Substitutions in a nanobody against DNA-3-methyladenine glycosylase II

Our target is DNA-3-methyladenine glycosylase II from Alcaligenaceae: MSTLGGKLTYWDDAVEHLKANDRILNKLIAKYEGEFFPVSSHEAFTTLARSLISVQSSAARASQTWRDLVRYCGKRPTVQCVSVRTIEQLMEIGIARRKATNLIDLAKHFEAKTVNPEKWSKMSDQEVINDLCQIRGIGSWTAQMFLIFNLHRPNVLPLEDARLLKAVSMHYFGGEPVSRYEIRELADNWEPWQTVATWYMWRSLADGSIE

Our starting nanobody, numbered sequentially rather than by an antibody scheme, is: DVQLVESGGGLVQAGGSLRLSCAASGFIPGVFYEYWGRQAPGKGREWVSGITLESGKTAYASSVKGRFTISRDNAKNTLYLQMNNLKPEDTALYYCVKYAFSSSGSVSYNGAVAYWGQGTQVTVSS

Predicted complex (target, then binder):
């Protein structure tokens, strides 16, 4: 285990802003005082590869497939290990054809630097999302989760996320259905800290109402 | 190492005006948000006003709305705070903060990095 789990360096600024500009977040922040979204450090290729393997699989099967890939590559799967394999070779260790195709595509994008993590710090959130969506099997929701959980981008608003929609409906609209337009208008007040706001929305549902 | 330098503070009578400036000693790539904060003697830091660079959207603390205006000169890469109708309770050390996307590449555990100024003193006499 790494030394991760500390507070994001922008966390306190985000909390101060959200408290001052949104009555609901002011209450949620007080309710969950002392809690925060912990910093994590994950290698980009590994994270995206795990995501591709996990699609439409149980947690147990995804974990086994990952362990088999680790064993096949030696240590951790690398761009080089995956990019030199055929679809058939990956299928021999139990990876379905679609996933094997997607994994090789991922490795090819990293190898060719058409997806290049070293450029991301100079790119907007949308530009990074566009880069990630070039990879077979990576859609906008998965890209937004990567921005939140891997890159810790501070202003991500995942409008496709059902949990966010549910929380906003419950807290701001009395349980009534909410449109993406309505959330965008509300979330303007959260800028530039929409990620932290989203986390509190998710946190408010974790008491057993979203699973 | 890039430094932020505030200027324009000073002593002013209640009802008066001041214009604060914040300049960086060098280029900071990836800046997406800038704000002014203040700290009165014996009190914690208070966010005053912010501006998002992409949209240009501004926001203000309720205590200063209508009296203070945040703005940028993009050519000079300088952040400003126009403070009008100043009150004794506005007395504080005013500082600017600039947030830029992190440069960590494939492993990032911050997402953004802040650059801080030392501050400029504003004192409003009655």
């Amino acid at each position: 285990m790494s030394t991760l789990g500390g507070k994001l360096t922008y966390w306190d600024d985000a909390v101060e802003h959200l408290k001052a500009n949104d009555r609901i977040l002011n209450k949620l922040i007080a309710k969950y005082e002392g809690e925060f979204f912990p910093v994590s450090s994950h290698e980009a290729f590994t994270t995206l590869a795990r995501s591709l393997i996990s699609v439409q699989s149980s947690a147990a099967r995804a974990s086994q497939t990952w362990r088999d890939l680790v064993r096949y590559c030696g240590k951790r799967p690398t761009v080089q290990c995956v990019s030199v394999r055929t679809i058939e070779q990956l299928m021999e260790i139990g990876i379905a054809r679609r996933k094997a195709t997607n994994l090789i595509d991922l490795a090819k994008h990293f190898e060719a630097k058409t997806v290049n993590p070293e450029k991301w710090s100079k790119m907007s959130d949308q530009e990074v999302i566009n880069d990630l969506c070039q990879i077979r099997g990576i859609g906008s929701w998965t890209a937004q989760m990567f921005l939140i959980f891997n890159l810790h981008r501070p202003n991500v608003l995942p409008l496709e996320d059902a949990r966010l929609l549910k929380a906003v409906s419950m807290h701001y609209f009395g349980g009534e259905p909410v449109s993406r337009y309505e959330i965008r208008e509300l979330a303007d007040n959260w800028e530039p800290w929409q990620t932290v706001a989203t986390w509190y929305m998710w946190r408010s549902l974790a008491d057993g109402s979203i699973e | 190492d890039v430094q932020l330098v505030e200027s324009g503070g000073g002593l002013v009578q209640a009802g008066g005006s001041l214009r604060l400036s914040c300049a960086a000693s060098g280029f900071i790539p990836g800046v997406f948000y800038e704000y002014w904060g203040r700290q009165a003697p014996g009190k914690g830091r208070e966010w005053v006003s912010g501006i998002t660079l992409e949209s240009g959207k501004t926001a203000y603390a309720s205590s200063v709305k209508g009296r203070f205006t945040i703005s940028r000169d993009n050519a000079k890469n300088t952040l400003y705070l126009q403070m009008n109708n100043l009150k004794p309770e506005d007395t504080a050390l005013y500082y600017c903060v600039k947030y830029a996307f992190s440069s960590s590449g494939s492993v990032s555990y911050n997402g953004a990095v802040a650059y801080w100024g030392q501050g400029t003193q504003v004192t409003v006499s009655s």

All the structures and effects on binding described here come from a prediction model, and none from a laboratory experiment.

We begin with F101Y, in the binder's CDR3, and the predicted affinity is essentially unaltered. The phenylalanine rests against target R153; the tyrosine keeps that contact and also reaches target S121. Meanwhile, binder K57 loses its hydrogen bond to the backbone of target D188, so gain and loss may cancel. The starting design remains the parent, our best design so far.

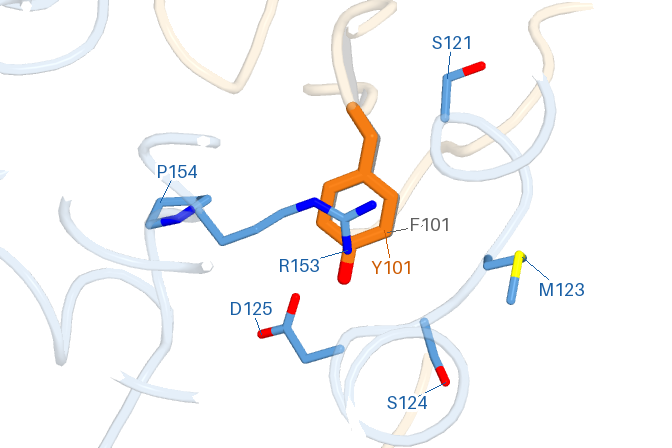
F101Y near target S121, R153 and P154, with the old side chain in gray, the new one in orange and target residues in blue. Here and below, any dashes link polar atoms that lie close in one sampled model; the description keeps to bonds found in a majority of the models.

In comparison to the parent, the mutant carrying S102K, next door in CDR3, shows a large gain in predicted affinity. Serine and lysine both merely graze target S121, although binder F101 now settles against that residue. These contacts hardly explain so large an effect. We carry S102K forward.

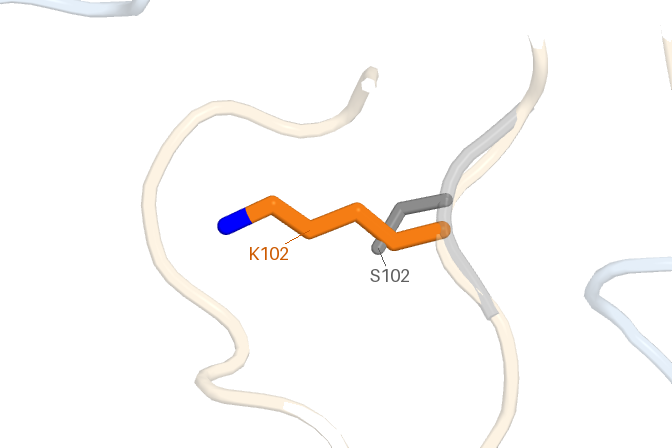
S102K, with no target residue close enough to be drawn.

Combining S55L in CDR2 with Y109F and N110S in CDR3 produces far looser predicted binding than the parent's. In the parent, binder S55 only brushes target E191, while Y109 lies against target V39 and N110 against target T9. Shortening the asparagine might cost that contact, but the model cannot place the mutant reliably, and we cannot separate the substitutions.

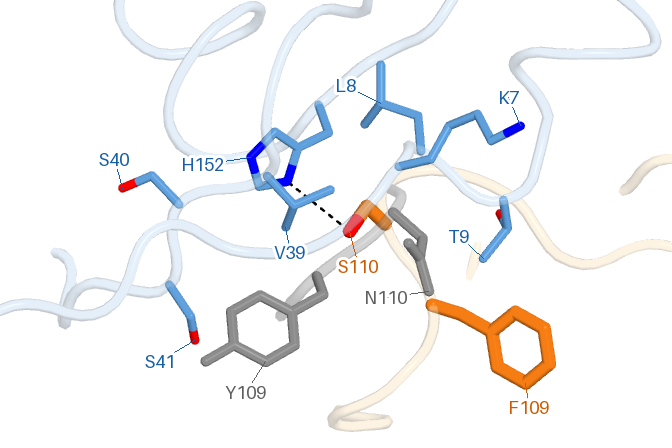
N110S and Y109F, with target L8, T9, V39, S40 and H152.

For S55A in CDR2 with S108M in CDR3, predicted affinity is severely compromised relative to the parent. Both serines are peripheral, with S55 skimming target E191 and S108 skimming target S41 and H152. The mutant has no dependable binding geometry, and such faint contacts leave the loss unexplained.

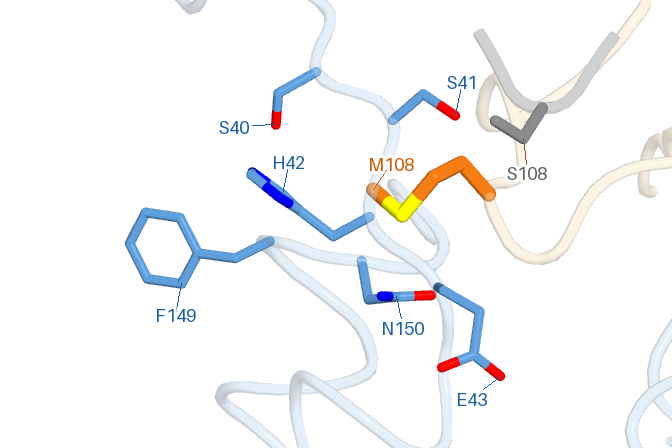
S108M laid onto the parent's pose, beside target S40, S41, H42 and N150.

Against the same parent, the binder carrying Y35I in CDR1 and Y109G in CDR3 shows a large gain in computed affinity. Isoleucine gives up the tyrosine's hydrogen bond to target D13 but still leans on that residue. At position 109, the ring that lay on target V39 is gone, and the glycine backbone hydrogen-bonds to the backbone of target S40 and to target H152. Plausibly, a small, flexible residue lets the main chain come closer.

The whole pose shifts as well. Binder F32 gains contact with target P192, and binder Y33 now meets target H17 and hydrogen-bonds to it. In exchange, binder K57 stops packing against target D188, and F101 leaves target S121 and R153. Neither substitution can take the credit alone, and both enter the new parent.

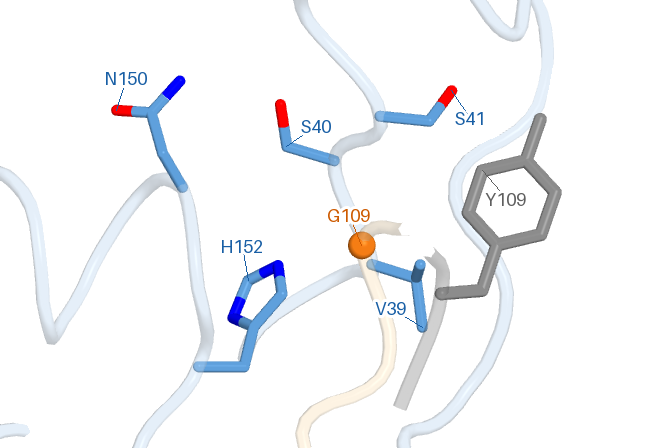
Y109G, with target V39, S40, S41, N150 and H152.

Making Y99W, F101D and S106F together in CDR3 produces much looser modelled binding than this new parent's. Before the change, binder Y99 nestles among target T9, Y10, D13 and W193 and hydrogen-bonds to D13. Binder F101 lies on target P154, and S106 has no lasting partner. Tryptophan is bulkier than tyrosine and lacks its hydroxyl, so it may fit poorly, but we have no trustworthy mutant complex in which to check.

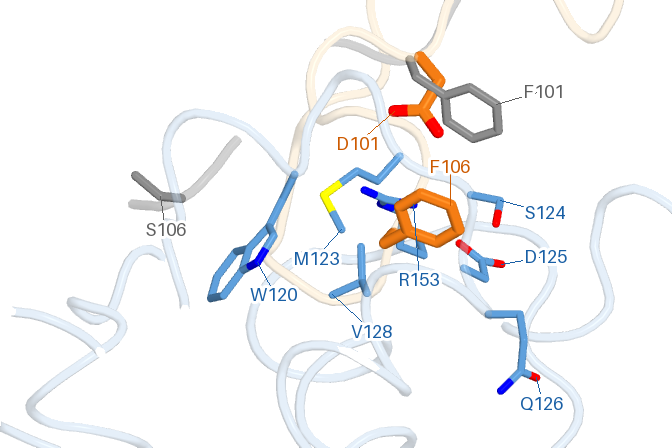
S106F and F101D laid onto the parent's pose, near target W120, D125 and R153.

With F101R, S103A and N110G, again all in CDR3, expected affinity falls far below the parent's. Arginine trades the contact with target P154 for a salt bridge to target D125, but it also brings its positive charge near target R153. Position 103 grazes target S121 either way. Binder N110 had packed against target L8 and T9 and hydrogen-bonded to T9, whereas glycine only brushes target L151. Repulsion and the lost asparagine contacts may together outweigh the salt bridge.

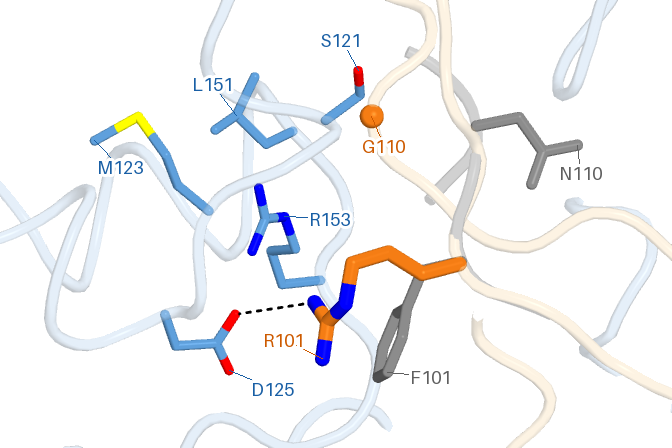
N110G and F101R, with the parent laid onto the new pose, near target D125, L151 and R153.

Compared with the parent, the mutant carrying S106G and S108G in CDR3 shows about the same predicted affinity. Position 106 goes from having no steady partner to skimming target L151, and position 108 swaps faint contacts with target S40 and N150 for one with S41. Neither serine seems to contribute much, and the parent stays.

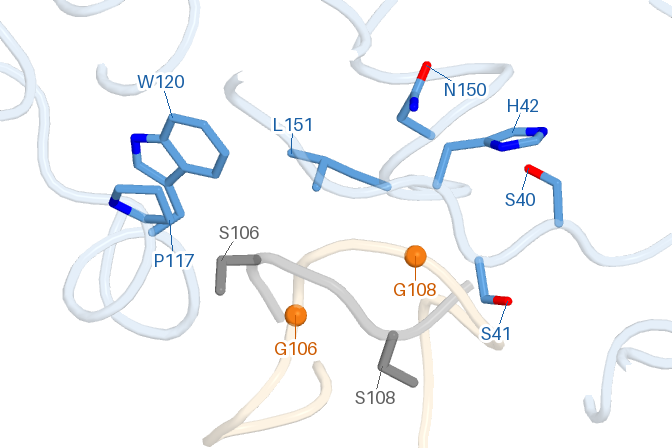
S108G and S106G, with target S40, S41, N150 and L151.

Y33S in CDR1 with A114H in CDR3 produces far looser computed binding than the parent's. Binder Y33 hydrogen-bonds to target H17 and lays its ring against H17, P192 and W193, while A114 scarcely reaches target T9. The model finds no convincing placement for the mutant. Serine probably cannot cover what the ring did, although the histidine may contribute to the loss.

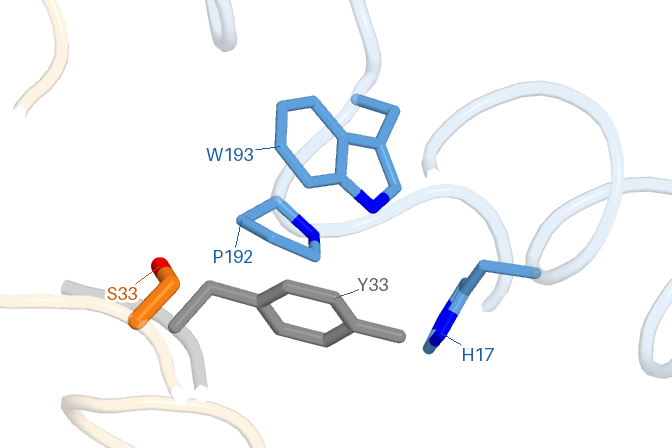
Y33S laid onto the parent's pose, with target H17, P192 and W193.

For S108G on its own, predicted affinity is about level with the parent's. Light touches on target S40 and N150 become light touches on V39 and S41. This supports the idea that the serine side chain is dispensable, and we keep the parent.

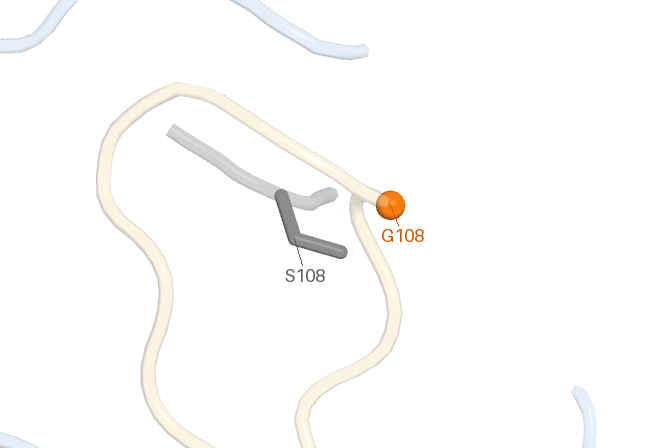
S108G, with no target residue near enough to be shown.

Relative to the parent, the binder carrying Y33W in CDR1 with F101L and S106I in CDR3 shows a large loss of modelled affinity. Tryptophan still covers target H17, P192 and W193, but the hydrogen bond to H17 is gone. Leucine keeps the contact with target P154, and isoleucine finds target E43. Elsewhere, binder S55 gains a hydrogen bond to target E191, K57 trades its hydrogen bond to the target D188 backbone for packing, and framework W47 comes away from target D13. The new contacts apparently do not repay the lost ones, though we cannot blame a single substitution.

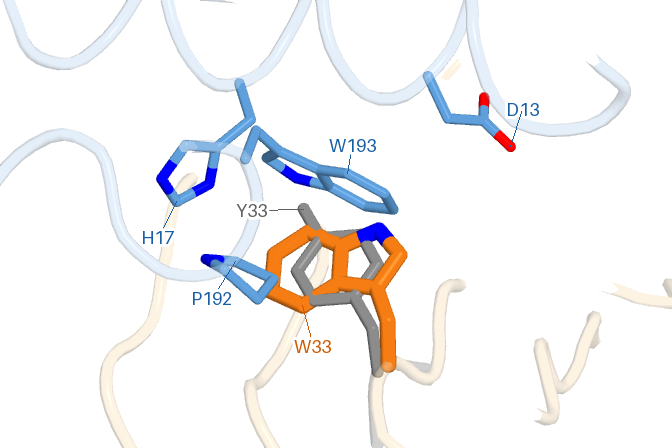
Y33W, with target D13, H17, P192 and W193.

F101K, K102S and S106G together in CDR3 produce tighter predicted binding than the parent's. K101 gives up the phenylalanine's contact with target P154 and finds no stable partner. Position 102, a serine again, still grazes target S121, and the previously free position 106 now brushes target N150 and L151. In effect, the loop's lysine moves over by one place. The contacts do not explain the gain, but this mutant becomes the parent.

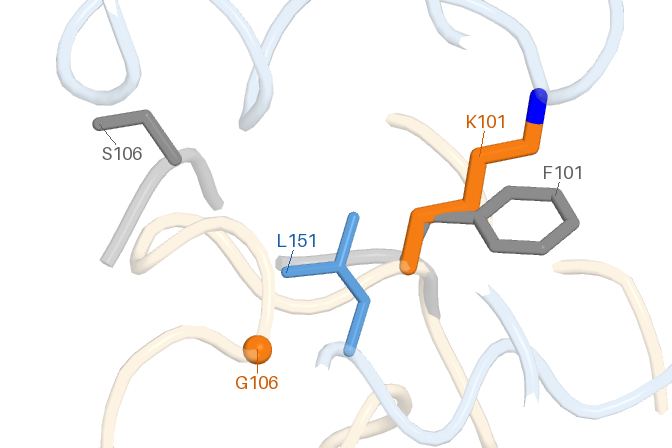
S106G and F101K, with the earlier parent laid onto the new pose, near target L151.

For A59Y in CDR2 with Y99F in CDR3, expected affinity is heavily compromised against that parent. The small binder A59 sits against target H17, where a tyrosine could be crowded. Binder Y99 contacts target Y10, D13 and W193, and phenylalanine lacks the hydroxyl that bonds to the D13 carboxylate. Either change could matter, and the mutant's position on the target is uncertain.

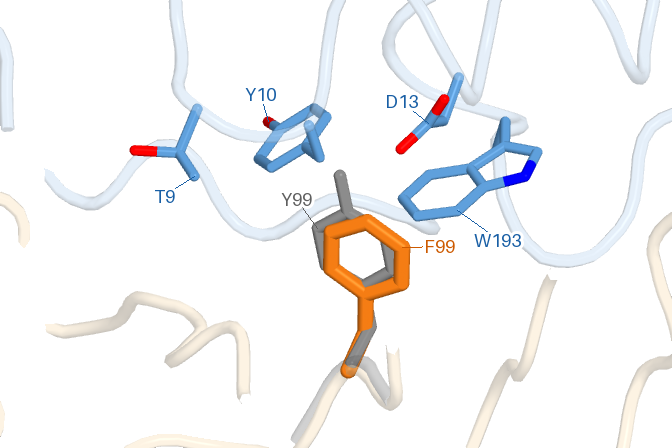
Y99F laid onto the parent's pose, with target T9, Y10, D13 and W193.

In comparison to the parent, the binder carrying only Y33H in CDR1 shows a large loss of predicted affinity. This isolates the tyrosine that hydrogen-bonds to target H17 and spans H17, P192 and W193. With histidine, no reliable complex emerges. I infer that the site favors both tyrosine's ring and the reach of its hydroxyl, which also fits the serine and tryptophan mutants.

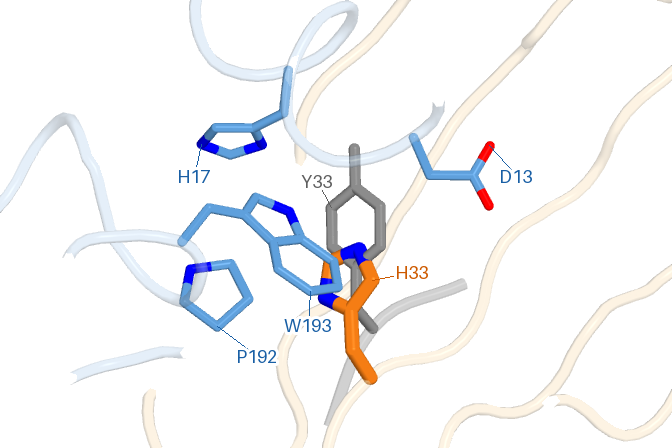
Y33H, with target D13, H17, P192 and W193.

F32S in CDR1 with S108F in CDR3 produces much looser modelled binding than the parent's. Binder F32 lies on a largely nonpolar patch of target P154, P192 and W193, whereas S108 just skims target S41. The mutant cannot be placed with confidence. Losing the ring at 32 is one plausible cause. Bulk at 108 is another, since methionine there also accompanied a loss, while glycine was tolerated.

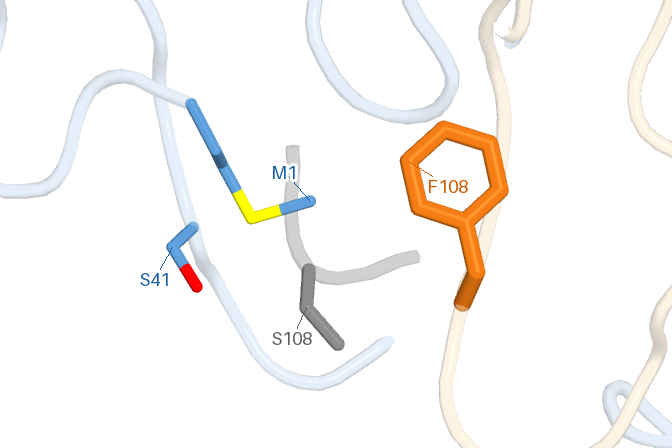
S108F laid onto the parent's pose, with target M1 and S41.

For I35F alone, in CDR1, predicted affinity is severely compromised relative to the parent. Isoleucine rests against target D13, and with phenylalanine the model settles on no clear arrangement. Tyrosine did occupy this position earlier, but it had a hydroxyl to offer D13, and the pose was different. The shifted pose may leave too little room for a ring.

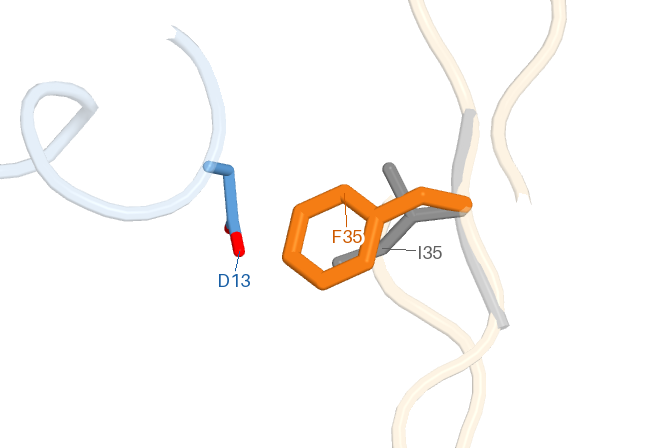
I35F laid onto the parent's pose, beside target D13.

The best design overall therefore carries Y35I, F101K, S106G and Y109G, with position 102 back at serine, and is predicted to bind far better than the start: DVQLVESGGGLVQAGGSLRLSCAASGFIPGVFYEIWGRQAPGKGREWVSGITLESGKTAYASSVKGRFTISRDNAKNTLYLQMNNLKPEDTALYYCVKYAKSSSGGVSGNGAVAYWGQGTQVTVSS

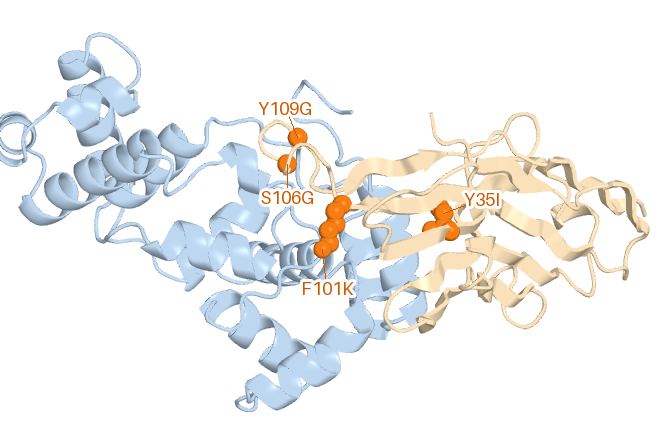
The whole final complex, with the target in pale blue, the binder in pale orange and the side chains that differ from the start as orange spheres.

So what does this target want? The predictions favor an aromatic core on the binder: phenylalanine at 32 against target P154, P192 and W193, tyrosine at 33 bonding to target H17, and tyrosine at 99 bonding to target D13 beside Y10 and W193. Of these, only position 33 was changed in isolation. Around that core, binder W47 and a small A59 lie on the target helix bearing H17, T52 meets target P192, and K57 bonds to the backbone of target D188.

They also favor isoleucine at 35 paired with glycine at 109, and a CDR3 that runs close to the surface, with N110 bonding to target T9, the G111 backbone bonding to that of target H152, and A112 against target Y10. They disfavor histidine at 33 and phenylalanine at 35. Less certainly, because those substitutions came in groups, they argue against replacing binder F32, Y99 or N110, adding bulk at 59 or 108, or placing a positive charge right beside target R153.